Side-chain swaps in a minibinder against an Aquimarina DUF6252 family protein

The starting design was a 63-residue minibinder whose two helices, joined by a short loop, lay across the strands and neighbouring loops of a DUF6252 family protein from Aquimarina.

Target sequence: MKKFLLLFVIVSVLSSCSKDDDSSAISFGRATLKIGSVEKVFTQANSFNNGVLTLGNTEEEIAGLFFPIPTTFPITYDMDTEDIITGHYIIGGKRYNATNGILGIGKMGSLTITITAYSNSKISGTFEFIAISDDGEEIHVQQGVFDEIPDLDSIID

Starting binder: SETIEQLRIVRAALRALRKKIQRRKDNGDDDDNDDLADILYDLDEERHRLIQKLKEEQEEQQQ

Here is the predicted structure of the unmutated complex.
């Protein structure tokens, strides 16, 4: 009798936790960039902790940035920055990387990132990079723009 | 949900990576065989995969 009652309480608690998790709603942002004359539009842009930005639209085409947590706005990171910055592009299963090559990481391509604002858990900025694949192929990303990209930390607790 | 818990793990790993970067910066250790960029790319790809999974779970609920 008491053992059966305890099982009911446990199931009820688990159901409540499941409902709370299931009520989470993800909000995405929009980012754009150009490769040559072709504009790419990403509708699933998101960030973690003001320093990781994913611009992916599908599993097969992804762009992303990594930069120090900004302390002032606006702030520009470039190849002379004394902290690690990276940019990457993945398309057709092929990864292209750009980095300023600091702290033991090999320099690759070129990268400039400007963070213009962080407000209301959303981040805005611009970027451009030249990323390089393992076989030496280059991708030139220009006129990158992201505006009010949600920080997902609050959504996952 | 299991997907949210996995995202929390990835977030913790990214925070640990930032601490490692800061420690190297503080110690002036610039000769290290660790590939911090590859670690970051793997974590970001996993994060993207998990976010897509969470989006699909929300769409399934709404039919």

The first helix ran from the target's Ile156 past Phe48 to Phe66, and the second returned past the target's Arg95 and Thr54 to Ile26. All structures and statements about binding came from computed predictions of the interface, and nothing was measured. Each mutant was made from the running best and compared with it. Below, swapped residues belong to the binder and their contact partners to the target.

The first mutant was Ala37→Gly/Leu40→Tyr/His48→Met, in the second helix. Ala37 had touched Ile105, Leu40 Phe66, and His48 Thr54, Gly56 and Ile62. Predicted affinity decreased sharply. The binder shifted, and although Tyr40 hydrogen-bonded to Thr86, the binder's Arg11 and Gln52 lost hydrogen bonds. A helix-loosening glycine or a bulky tyrosine could have contributed.

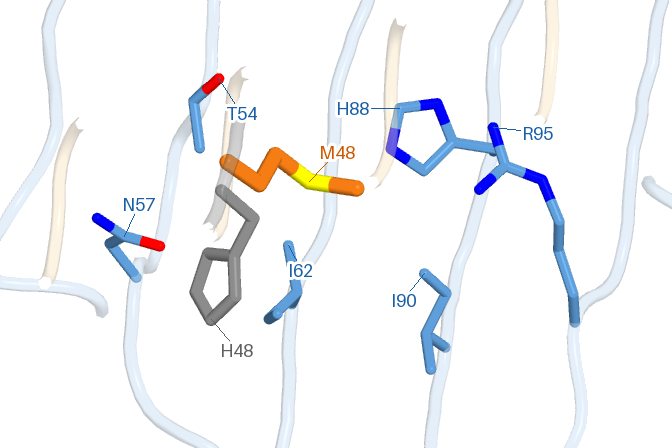
His48→Met near the target's Thr54, Asn57 and Ile62, with the old side chain gray, the new one orange and target residues blue. Throughout, dashed lines are the polar contacts of just the one model drawn; the text follows the consensus of the predictions, so the two can differ.

Arg8→Lys/Arg11→Met/Arg18→Phe altered the first helix, where the arginines had hydrogen-bonded to the backbones of Ile156, Asp153 and Phe67, respectively. The modelled affinity fell. The replacements made nonpolar contacts in a shifted pose, Phe18 with Val52, Phe66 and Ile84, but these apparently did not repay the lost hydrogen bonds.

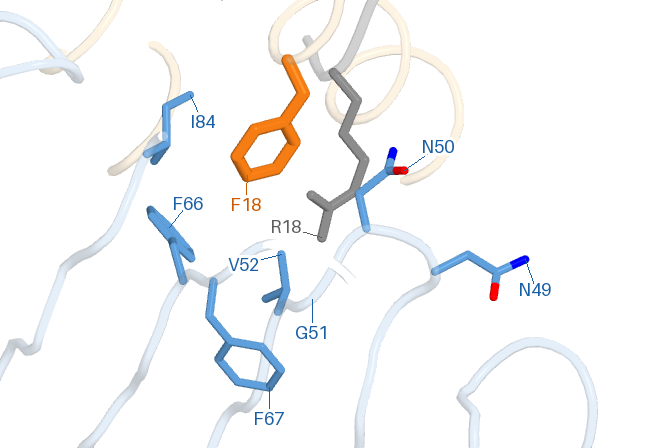
Arg18→Phe near the target's Val52, Phe66, Phe67 and Ile84.

In Asp30→Gly/Leu40→Gln, the loop's Asp30 had shared a backbone hydrogen bond with Gly104, while Leu40 had rested on Phe66. A large decrease in predicted affinity followed. The binder moved, Gly30 only grazed Ile102, and Gln40 lay against Phe66 and Leu103, a greasy setting that probably suited an amide poorly.

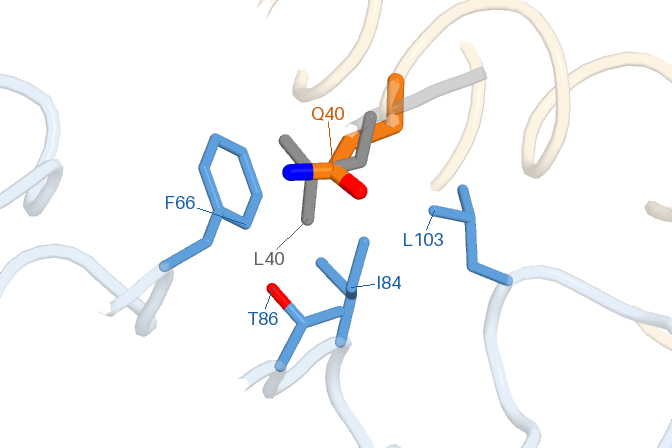
Leu40→Gln among the target's Phe66, Ile84, Thr86 and Leu103.

Ile4→Met/Asp38→Tyr changed one residue that leaned on Ile156 and another with no steady partner. Predicted affinity dropped steeply. Met4 kept its contact and Tyr38 reached Ile105, while the binder's Arg8 lost its hydrogen bond to Ile156. These modest differences did not readily explain the size of the drop.

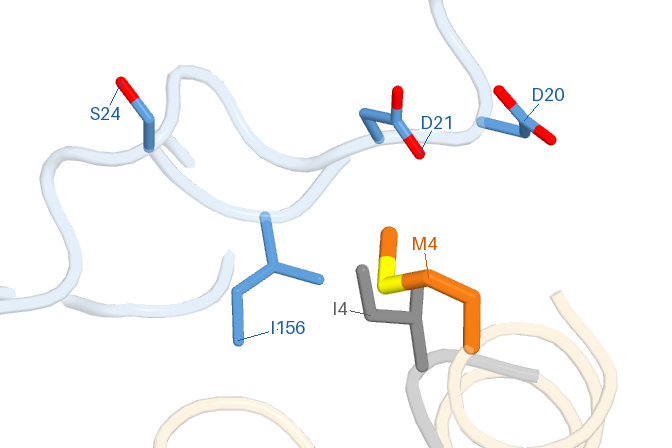
Ile4→Met near the target's Ser24 and Ile156.

Next came Leu36→Glu/Gln61→Asp. Leu36 had lain against Ile105, and Gln61 had made no lasting contact. Computed affinity was much lower. The pose shifted, Glu36 merely brushed Ile102, and Asp61 stayed free. Placing a charge beside the target's hydrophobic loop was the likelier cause.

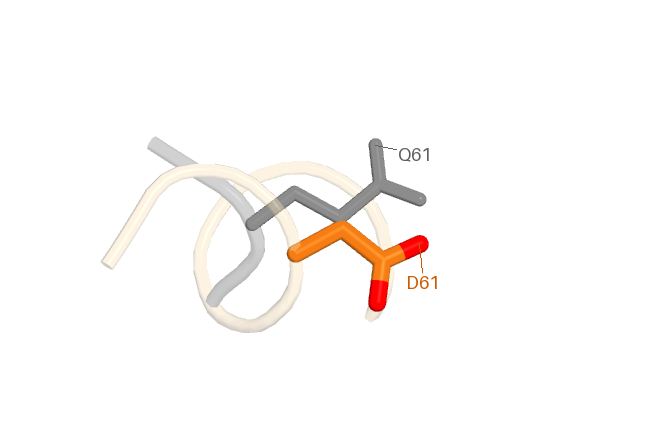
Gln61→Asp, with no target residue close enough to be drawn.

Arg47→Leu/Leu54→Ile involved an arginine that hydrogen-bonded to Asn46 and Thr54 beside Phe48, and a leucine that touched Ile26. Predicted affinity decreased greatly, and the binder could not be placed reliably. Leucine cannot supply those side-chain hydrogen bonds, a plausible cause, though the swaps were not tested separately.

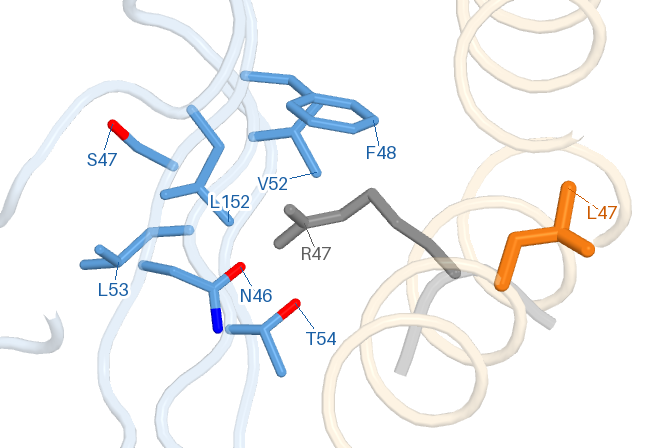
Arg47→Leu, laid onto the earlier pose, near the target's Asn46, Phe48 and Thr54.

In Arg15→Asn/Asp30→Ser/Tyr41→Ser, Arg15 had formed a salt bridge with Asp153, Asp30 had bonded to the Gly104 backbone, and Tyr41 had lain across Arg95 and Asn97. Predicted affinity increased, and all three swaps were carried forward. Asn15 lightly touched Phe48 and Asn50, Ser30 met Leu103 and Ile105, and Ser41 contacted His88 and hydrogen-bonded to Arg95. A smaller residue at 41 and an uncharged one at 30 may have let the binder settle, since its Leu36 now reached Ile84 and Ile102.

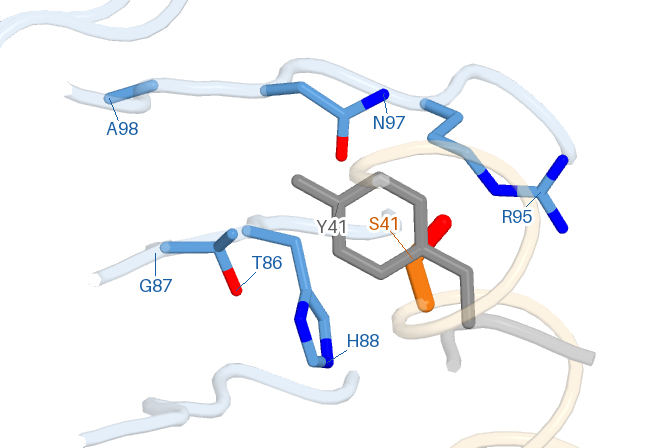
Tyr41→Ser near the target's His88, Arg95 and Asn97.

Leu14→Phe/Ile51→Ala followed. Leu14 had touched Phe48, and Ile51 had met Ile26, Phe28 and Leu152. The expected affinity rose, making this mutant the running best. Phe14 spanned Phe48, Val52 and Phe66, Ala51 kept only Phe28, and the binder's Asp38 gained a salt bridge to Arg95. The ring probably filled the aromatic patch more completely, although its share of the gain was not isolated.

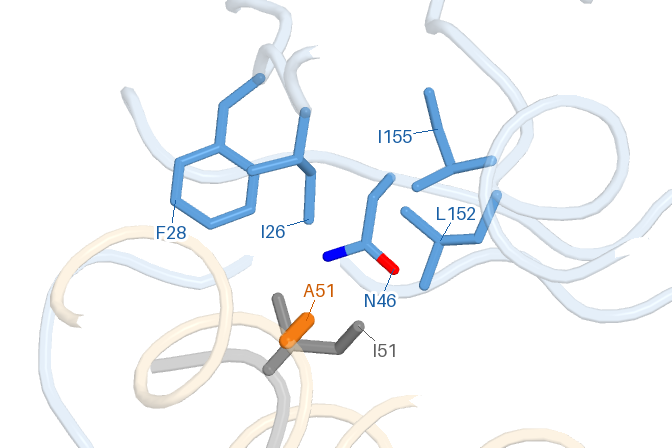
Ile51→Ala near the target's Ile26, Phe28 and Leu152.

Asp42→Gly/Ala51→Thr replaced a salt-bridge partner of Arg95 and the small residue facing Phe28. Predicted affinity was essentially unchanged, and the running best stayed. Gly42 hardly reached Arg95, while Thr51 added Ile26. Either the bridge was dispensable or the two effects cancelled.

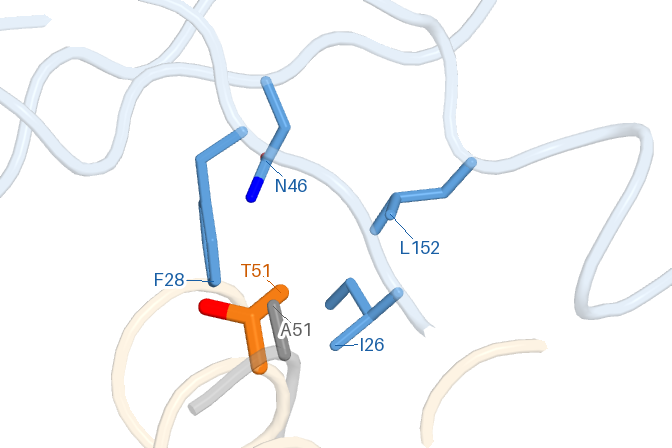
Ala51→Thr near the target's Ile26 and Phe28.

In Ser30→Ala/Arg47→Lys, Ser30 had been touching Ile102 and Ile105, and Arg47 had hydrogen-bonded to Asn46 and Thr54 while lying along Ser47, Phe48 and Val52. There was an increase in predicted affinity, and both swaps were kept. Lys47 preserved those hydrogen bonds, Ala30 stayed on Ile105, and the binder's Leu7 gained Leu152. The slimmer cation may have fitted better, or alanine may have suited the nonpolar loop.

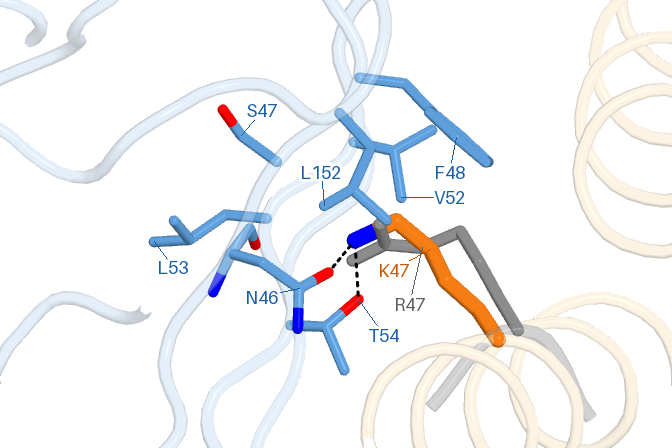
Arg47→Lys near the target's Asn46, Phe48, Val52 and Thr54.

Leu7→Asn/Arg11→Glu returned to the first helix. Leu7 had covered Leu152 and Ile156, and Arg11 had paired with Asp153 and Asp157 while touching Phe48 and Ile156. Predicted affinity fell heavily, and no trustworthy pose emerged. Glutamate would be expected to repel the aspartates, and asparagine to cover the hydrophobic pair poorly.

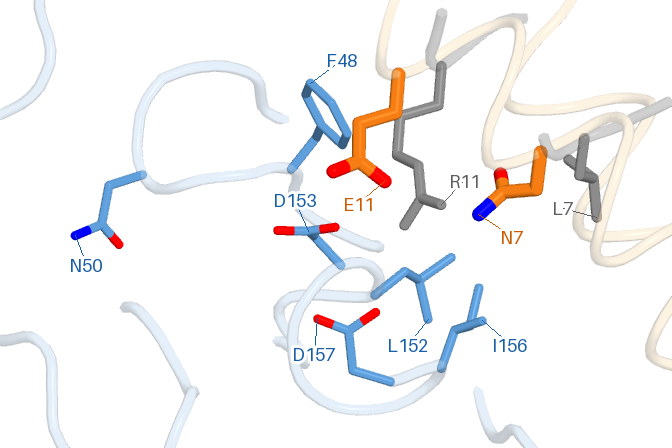
Leu7→Asn/Arg11→Glu near the target's Leu152, Asp153, Ile156 and Asp157.

In Ile21→Leu/Ala37→Ile/Leu40→Val, Ile21 had contacted Ile84 and Ile102, Ala37 Asn97, and Leu40 Phe66 and Thr86. The computed affinity held about level, so the swaps were not retained. Leu21 added Phe66, Ile37 added Thr99, and Val40 kept only Phe66. This region seemed to tolerate exchanges among aliphatic side chains.

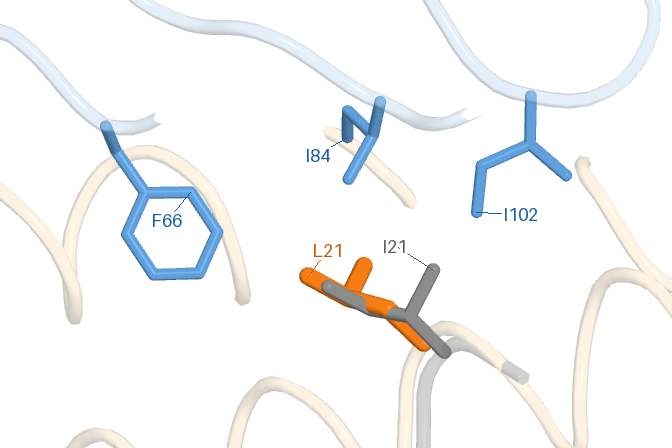
Ile21→Leu near the target's Phe66, Ile84 and Ile102.

Ser41→Phe/His48→Phe put phenyl rings in the second helix. Ser41 had met His88 and hydrogen-bonded to Arg95, while His48 had touched Gln44, Gly56 and Ile62 and bonded to the Asn57 backbone. Predicted affinity decreased. Both rings made broad contacts but lacked those hydrogen bonds, and the pose shifted, taking the binder's Phe14 off Phe48. The added bulk may have displaced the helices.

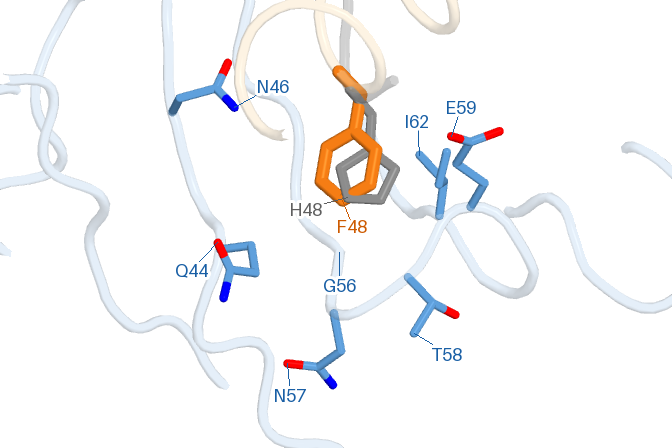
His48→Phe near the target's Gln44, Gly56, Thr58, Glu59 and Ile62.

For Gln22→Lys/Glu45→Met, Gln22 had only skimmed Asp83, whereas Glu45 had touched Ile62 and Ile90 and formed a salt bridge with Arg95. Little change in affinity was predicted, and the running best stood. Lys22 found no steady partner, and Met45 kept both isoleucines, suggesting that the charge at 45 was not essential.

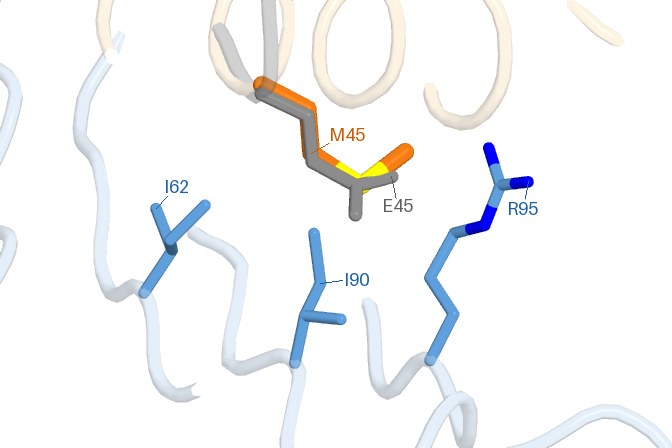
Glu45→Met near the target's Ile62, Ile90 and Arg95.

In Leu7→Lys/Arg11→Tyr/Asp38→Tyr, Leu7 had sat on Leu152 and Ile156, and Arg11 had bridged Asp153 and Asp157. Asp38 had bonded to Arg95 and Asn97, though close to the like-charged Asp134. The decrease in predicted affinity was large, with no dependable placement of the binder. Losing nonpolar cover and salt bridges together was a likely reason, and tyrosine at 38 had also accompanied an earlier steep drop.

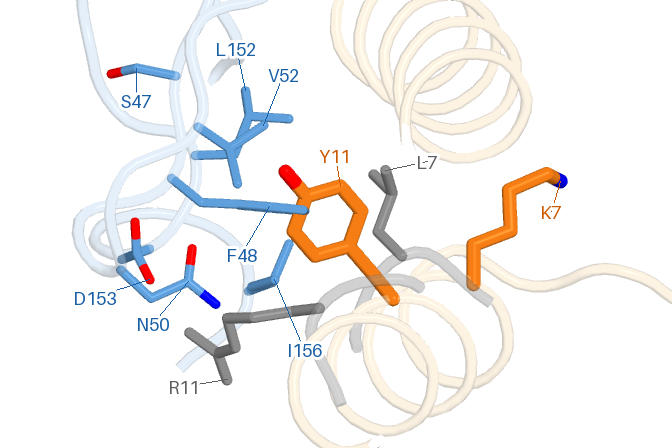
Leu7→Lys/Arg11→Tyr, laid onto the earlier pose, near the target's Leu152, Asp153 and Ile156.

Leu40→Val/His48→Phe combined two swaps seen before. Leu40 had touched Phe66 and Thr86, and His48 had met Gln44, Gly56, Asn57 and Ile62. Predicted affinity stayed much the same, and neither swap was adopted. Val40 retained Phe66, while Phe48 of the binder spread to Thr54, Thr58 and Glu59. This tolerance pointed to Ser41→Phe as the likelier cause of the loss with Ser41→Phe/His48→Phe.

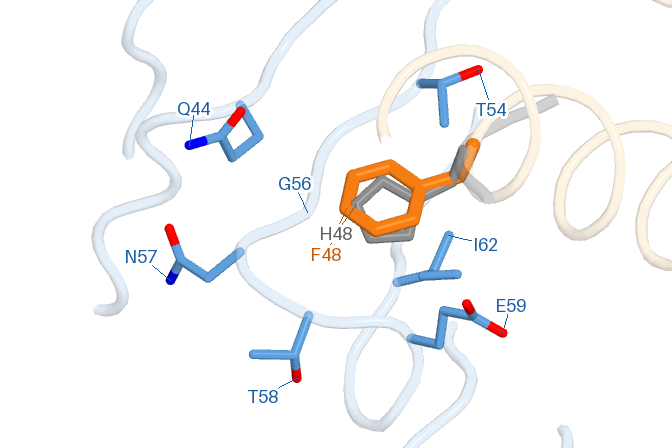
His48→Phe near the target's Gln44, Thr54, Thr58, Glu59 and Ile62.

The best design overall carried Leu14→Phe/Arg15→Asn/Asp30→Ala/Tyr41→Ser/Arg47→Lys/Ile51→Ala. Its interface was modelled with confidence, and its predicted affinity was far above that of the start.

Final binder: SETIEQLRIVRAAFNALRKKIQRRKDNGDADDNDDLADILSDLDEEKHRLAQKLKEEQEEQQQ

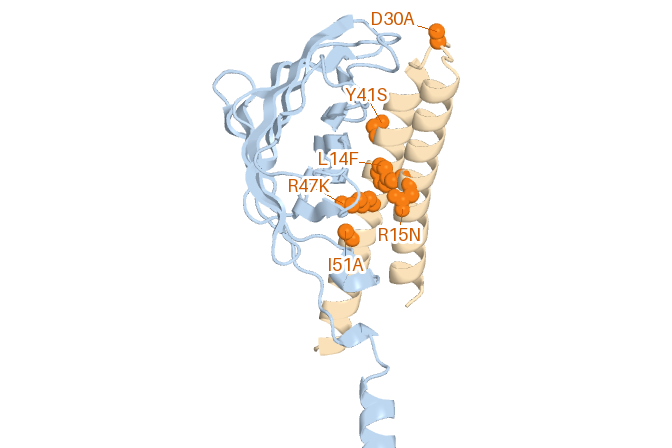
The final complex, with the target pale blue, the binder pale orange and side chains that differ from the start as orange spheres.

Although swaps were always tested in groups, the predictions favored a consistent pattern. On the first helix, they favored leucine at binder position 7 against the target's Leu152 and Ile156, arginine at 11 for Asp153 and Asp157, and phenylalanine at 14 over Phe48, Val52 and Phe66. Arginines at 8 and 18 supplied hydrogen bonds to the target's backbone. Aliphatic residues at 21, 36 and 40 suited the target's patch of Phe66, Ile84 and Ile102, with alanine or serine at 30 beside Ile105. On the second helix, the predictions favored aspartate at 38 and a small serine at 41 by the target's Arg95, and a hydrogen-bonding cation, lysine in the best design, at 47 by Asn46 and Thr54. Binder positions 42, 45, 48 and 51 appeared more forgiving. Features to avoid, judging from mutants with lower predicted affinity, were polar residues at 7, 36 or 40, loss of arginine at 11, leucine at 47, glycine at 30 or 37, and aromatic bulk at 18, 38, 40 or 41.